Q: Which surface of the target does this minibinder cover?

A: The target is a beta/gamma crystallin 'Greek key' domain-containing protein from Otomorpha. The 76-residue binder lays two strands across a patch of target strands and loops, while its helices and loops touch neighbouring residues. All structures and binding outcomes here are computed rather than measured.

Q: The target sequence is: MASNPVNKIFVYEHPDFQGVSREFTEYCPDLRDVSFNDCISSVKVIGQPWVLYEHPHCQGAQFYFEEGECRSVVWHDAISSLEQVKEDLTNPQITLYENQNYGGRSITLNCETNLCFGSFNDMISSCRVDRGAWVLYEHPNRGGRSILVRAGRKFPSIGWIDNQVSWSISDFIFP

The starting binder, our first baseline, is: MARYHVANVNGEQYAKRITEEHEKEIEEAWKDPEFRKEFKEWARENGLKDVVDEFDENPLSFALPKVLFLEKKKAQ

What does Tyr4Glu in the binder do to affinity?

A: It is predicted to reduce it. Tyr4, in the binder's first strand, rests against the target's Arg145, Ile147 and Trp167. With glutamate there, the binder cannot be placed reliably. Replacing a broad aromatic ring with a small charged group probably costs useful packing, and the baseline keeps its tyrosine.

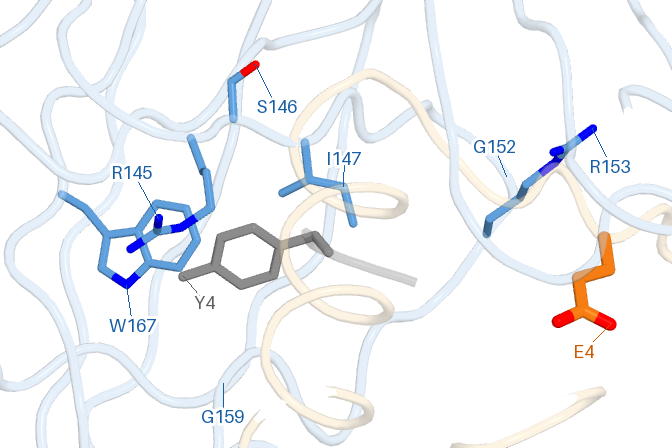
Tyr4Glu overlaid on the baseline pose, with the old side chain gray, the new one orange and target residues, including Arg145, Ile147 and Trp167, blue. Only one of the repeated predictions is pictured each time, with dashes for its possible hydrogen bonds; only those that persist from model to model count as bonds in the text.

Q: Is the Arg17Ile mutant worth pursuing for binding?

A: Yes, it is predicted to bind better, and it becomes the baseline. Arg17, in the binder's second strand, forms a salt bridge with target Glu138 but also lies against the positively charged target Arg145. Isoleucine gives up the bridge and keeps the packing on Arg145, so relief of charge repulsion may outweigh the loss. Contacts also shift elsewhere: binder Arg3, for example, gains a hydrogen bond to the backbone of target Gln62.

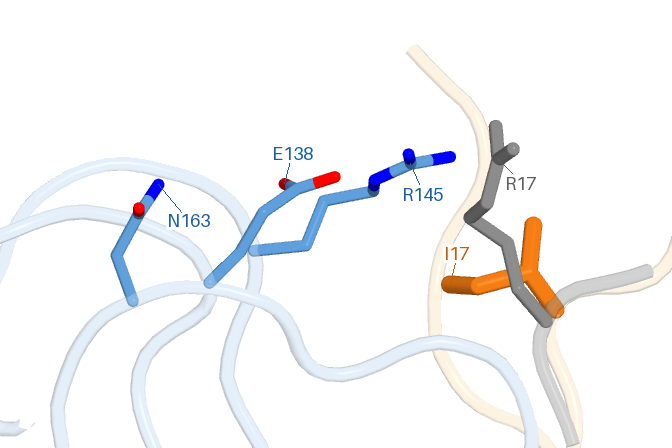
Arg17Ile with target Glu138, Arg145 and Asn163.

Q: I'm worried that Arg3His with Phe62Gln might wreck binding. Should I be?

A: Yes, binding is predicted to worsen greatly, so neither is kept. Both sit in binder loops. Besides its hydrogen bond, Arg3 touches target Phe63, while Phe62 lies against target His55 and Gln59. The mutant has no dependable bound arrangement. Losing the phenyl ring could be costly, but the two effects cannot be separated.

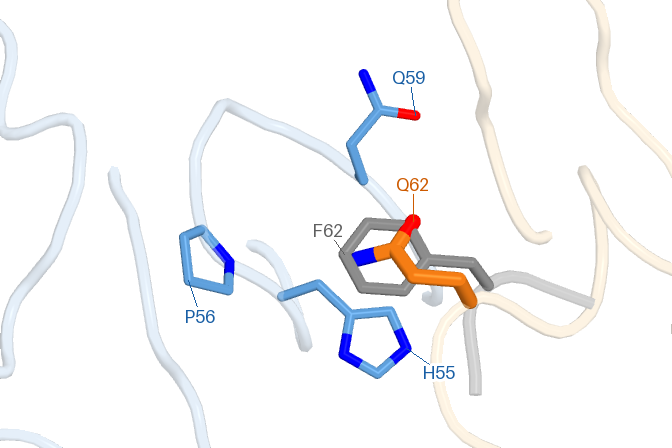
Phe62Gln with target His55, Pro56 and Gln59.

Q: Does Tyr4Asn strengthen binding to the target?

A: No, predicted binding gets far weaker. In this baseline, Tyr4 pairs its backbone with target Gln62 and contacts target Arg145, Ser146 and Ile147. Asparagine leaves the binder's position uncertain. Since it is neutral, glutamate's charge is unlikely to be the whole problem at this site; both substitutions remove the large ring.

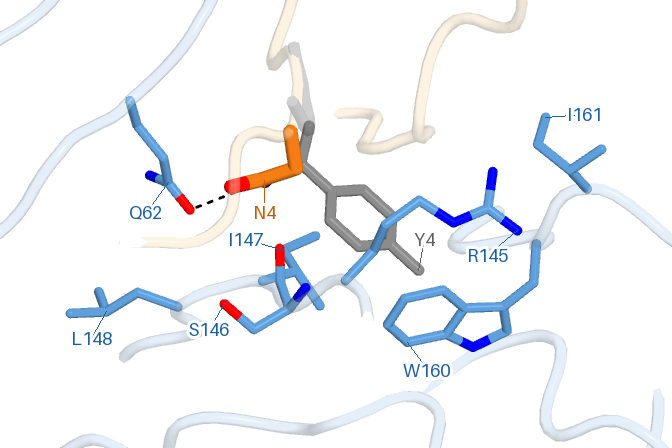
Tyr4Asn with target residues including Gln62, Arg145, Ser146 and Ile147.

Q: What does His5Gln do to affinity?

A: It lowers predicted affinity, so histidine stays. His5, in the binder's first strand, covers target Gly60 and Ala61, whereas glutamine reaches only Gly60. A flat ring may fit over these small residues better than a flexible amide. Nearby, binder Arg3 trades its bond to target Gln62 for a salt bridge with target Asp77.

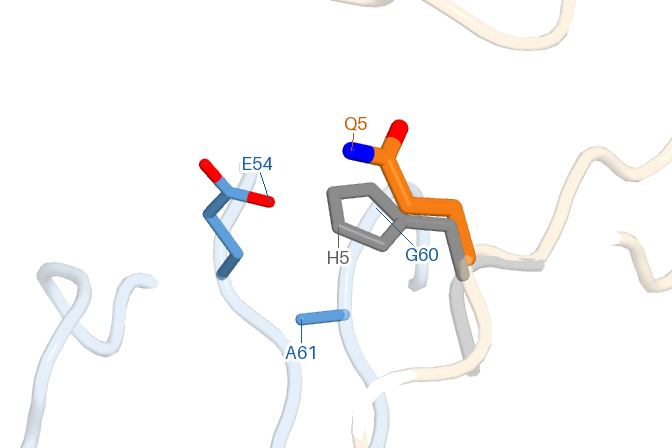
His5Gln with target Glu54, Gly60 and Ala61.

Q: Is Ala15Thr worth pursuing?

A: No, it is expected to bind worse. Ala15, in the binder's second strand, makes backbone hydrogen bonds with target Ser157 and Gly159. No convincing complex emerges with threonine. Where backbones approach this closely, a side chain that branches at its first carbon may be too bulky.

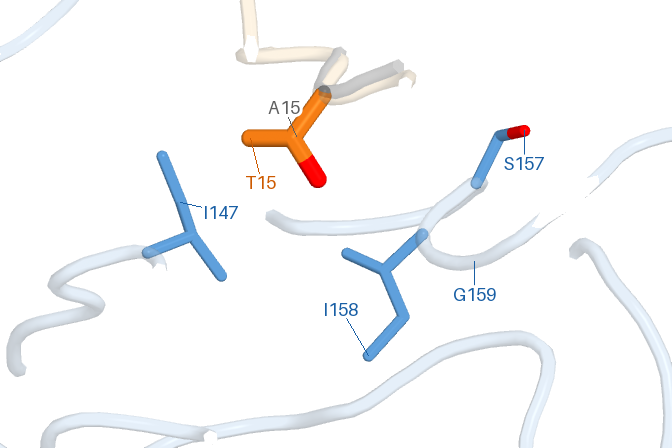
Ala15Thr with target Ile147, Ser157, Ile158 and Gly159.

Q: Should I worry that Arg3Leu might ruin binding?

A: No, it seems to leave predicted binding alone, and the baseline is unchanged. Leucine keeps arginine's contact with target Phe63 but loses the hydrogen bond to target Gln62, and binder Tyr4 loses touch with target Arg145. This suggests that neither the charge nor the side-chain hydrogen bond at position 3 is essential.

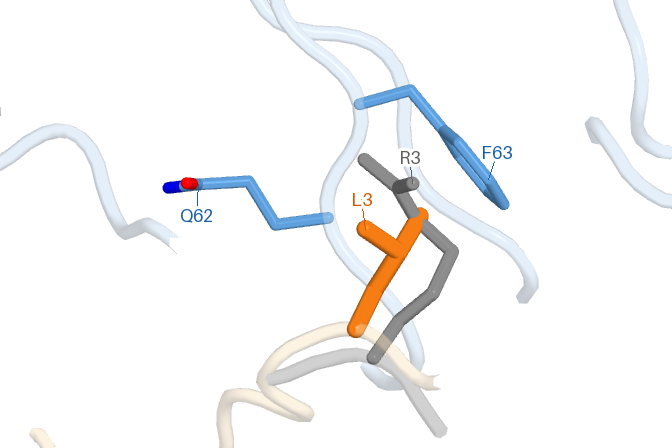
Arg3Leu with target Gln62 and Phe63.

Q: Does Lys16Ala strengthen binding?

A: No, computed binding gets weaker, so the substitution is dropped. Lys16, in the binder's second strand, only grazes target Gly159, and alanine makes no lasting contact. So small a change does not explain the result. Alanine's low preference for strands is one possible factor.

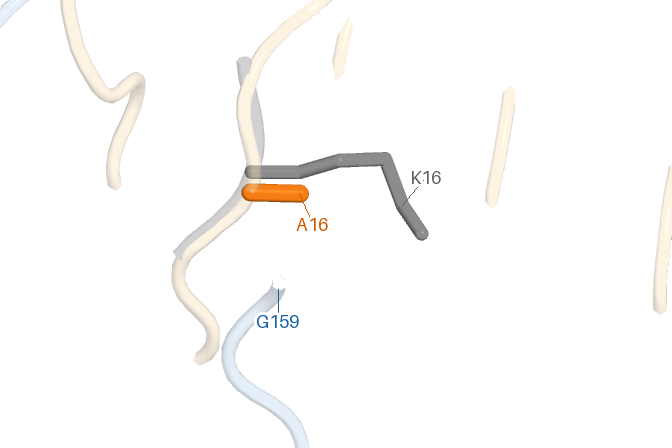
Lys16Ala with target Gly159.

Q: How does His5Glu affect affinity?

A: It is predicted to reduce it. Histidine's fit over target Gly60 and Ala61 gives way to a complex too uncertain to interpret. The nearby target Glu54 might repel glutamate, but neutral glutamine also does worse, so loss of the ring is the simpler shared explanation. His5 remains.

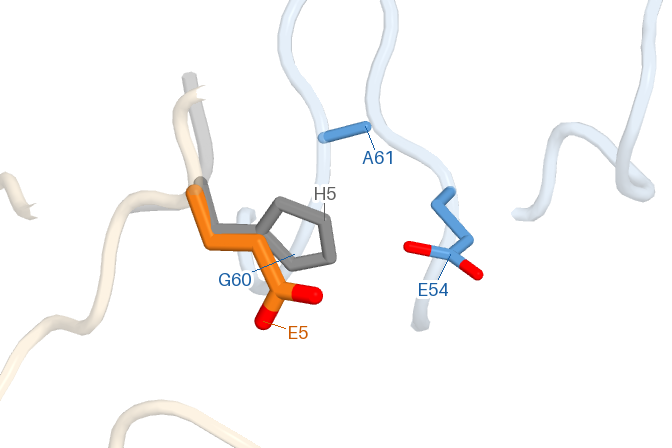
His5Glu with target Glu54, Gly60 and Ala61.

Q: Is a mutant combining Arg3Leu and Gln13Ile worth pursuing?

A: Not for binding, which is predicted to stay about the same, so the baseline stands. Leu3 loses arginine's hydrogen bond but nestles against target Ala61, Phe63 and Trp75. In the second strand, Ile13 loses glutamine's hydrogen bond to target Arg153, yet still touches target Arg153 and Phe155 and pairs with the backbone of target Lys154. Those retained contacts may be what matters, although the substitutions could also offset each other.

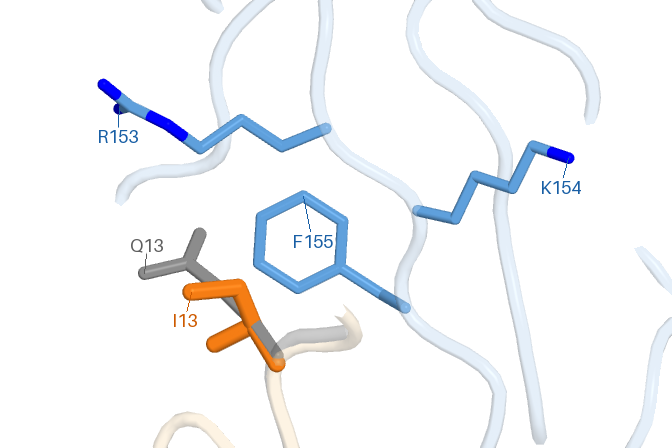
Gln13Ile with target Arg153, Lys154 and Phe155.

Q: I'm concerned that Val6Ser with Ser61Asp could spoil binding. Should I be?

A: Yes, predicted binding worsens sharply, and both are discarded. Val6, in the binder's first strand, sits against target Tyr53 and Gln62 and bonds to the backbone of target Gly60. Ser61, in a binder loop, just brushes target His55. The mutant has no well-defined placement. Losing valine's nonpolar packing is a plausible cause, but the added charge may contribute.

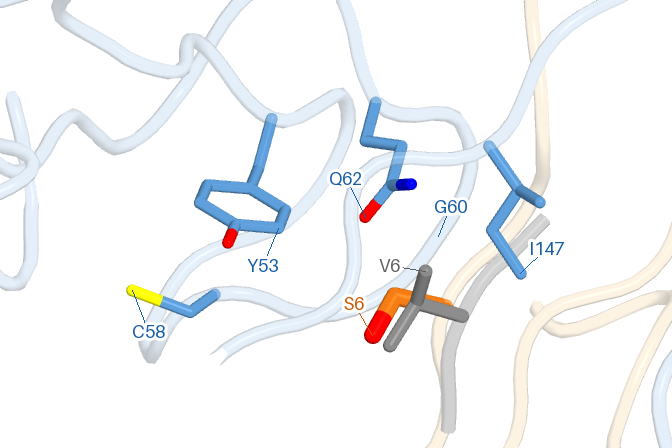
Val6Ser with target residues including Tyr53, Gly60 and Gln62.

Q: Do His5Ala and Glu12Lys together strengthen binding?

A: No, modelled binding gets much weaker, and neither is carried forward. Alanine removes the ring over target Gly60 and Ala61, while lysine reverses the charge of a second-strand residue that leans on target Pro156. How this mutant would sit is unclear. The result fits the other His5 substitutions, though Glu12Lys may share the blame.

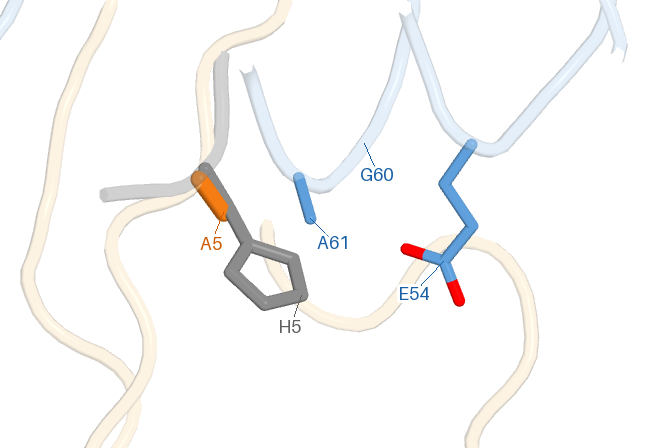
His5Ala overlaid on the baseline pose, with target Glu54, Gly60 and Ala61.

Q: What does Ala15Ser do to affinity?

A: It raises predicted affinity and joins Arg17Ile in the baseline. Serine preserves the backbone bonds to target Ser157 and Gly159, and adds contact with target Ile147 and a hydrogen bond to the backbone of target Ile158. Threonine also has a hydroxyl yet does worse, which suggests room for a small polar group but not an extra methyl.

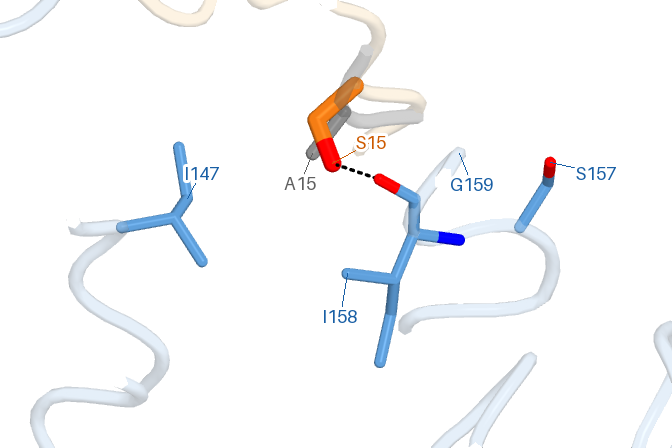
Ala15Ser with target Ile147, Ser157, Ile158 and Gly159.

Q: Is the Ile17Met mutant worth taking further?

A: No, it is predicted to bind far worse, so isoleucine stays. Ile17 rests on target Arg145, whereas methionine yields no trustworthy bound structure. Being uncharged and nonpolar is apparently not enough. Isoleucine's compact, branched shape may support the strand better, but the contacts do not account for so large a drop.

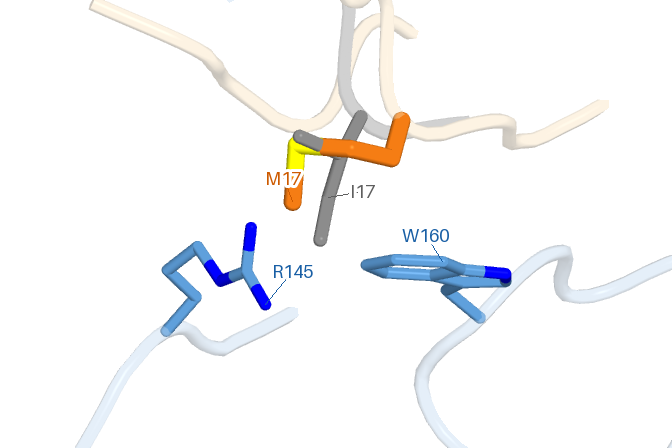
Ile17Met with target Arg145 and Trp160.

Q: Should I be worried about Tyr4Glu on the present baseline?

A: Yes, binding is predicted to worsen greatly, and tyrosine is retained. Here Tyr4 contacts target Arg145, Ser146, Ile147 and Trp160. Glutamate keeps only Ile147 from that set and turns to target Gln62 and Leu148, with hydrogen bonds to their backbones. Those bonds apparently cannot replace the packing of an aromatic ring.

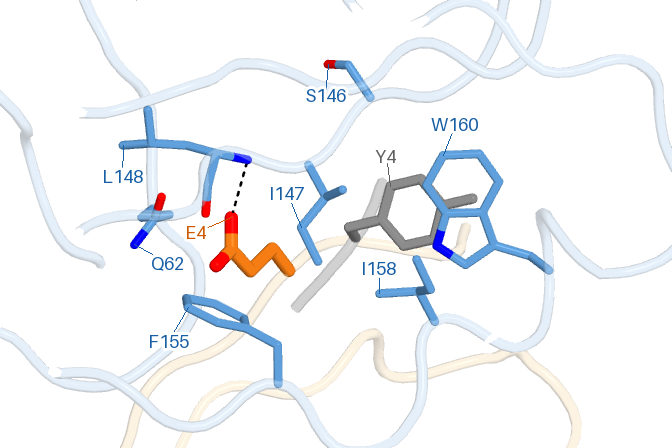
Tyr4Glu with target residues including Gln62, Ile147, Leu148 and Trp160.

Q: Does Lys16Arg with Val51Leu strengthen binding?

A: Yes, the pair strengthens predicted binding, and both enter the baseline. Lys16 only skims target Ile158 and Gly159, while arginine hydrogen-bonds to target Ser157. In the binder's third helix, Val51 touches target Pro56 and His57, while leucine touches His57 and Gln59. Binder Ile17 also gains contact with target Ile161, and binder Asp50 loses target His57. The new hydrogen bond or leucine's greater preference for helices could help, but neither substitution can be credited alone.

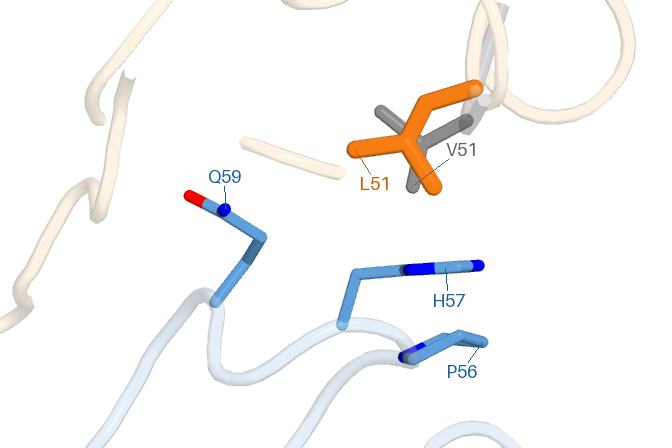
Val51Leu with target Pro56, His57 and Gln59.

Q: What does Glu54Asp in the binder do to affinity?

A: It is predicted to raise it, and the substitution is kept. Either side chain, on the third helix, forms a salt bridge with target Arg32, but glutamate also comes near the negative target Asp30. The shorter aspartate seems to keep the attraction while avoiding the repulsion. Binder Asp50 also regains target His57, while binder Leu51 loses target Gln59.

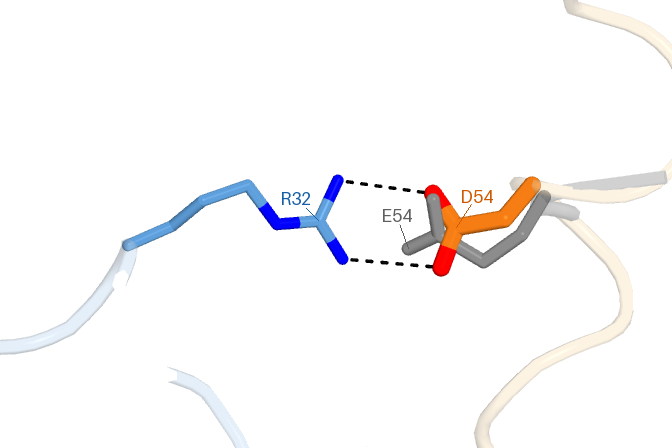
Binder Glu54Asp with target Arg32.

Q: Which design comes out best overall?

A: The one carrying Ala15Ser, Lys16Arg, Arg17Ile, Val51Leu and Glu54Asp. It is predicted to bind far better than the starting binder, and its interface is modelled with confidence.

Its sequence is: MARYHVANVNGEQYSRIITEEHEKEIEEAWKDPEFRKEFKEWARENGLKDLVDDFDENPLSFALPKVLFLEKKKAQ

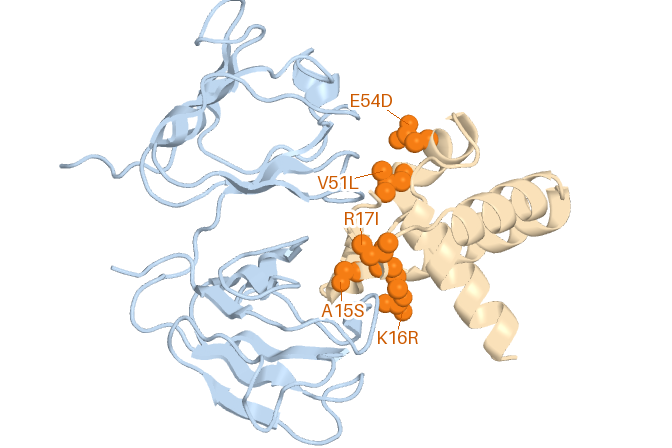
The whole final complex, with the target pale blue, the binder pale orange and side chains that differ from the start as orange spheres.

Q: What does this target want from a binder?

A: The predictions favor two binder strands whose backbones pair with the target, one at Gly60 and the other at Lys154, Ser157 and Gly159. On the first, they favor aromatic Tyr4 against target Arg145, Ile147 and Trp160, and the His5 ring over target Gly60. On the second, they favor a small serine at 15 and a branched, uncharged isoleucine at 17, beside target Arg145. On the third helix, a short acidic side chain at 54 suits target Arg32.

Binder Arg16 and Leu51 are favored as a pair. Nonpolar Val6 and Phe62 look worth keeping, though that evidence also comes from double mutants. Binder position 3 accepts leucine, and alongside it position 13 accepts isoleucine.

The predictions argue against smaller polar residues at binder position 4, removing the ring at 5, threonine at 15, alanine at 16 and methionine at 17. More broadly, they favor separating like charges across the interface while preserving close packing and backbone pairing.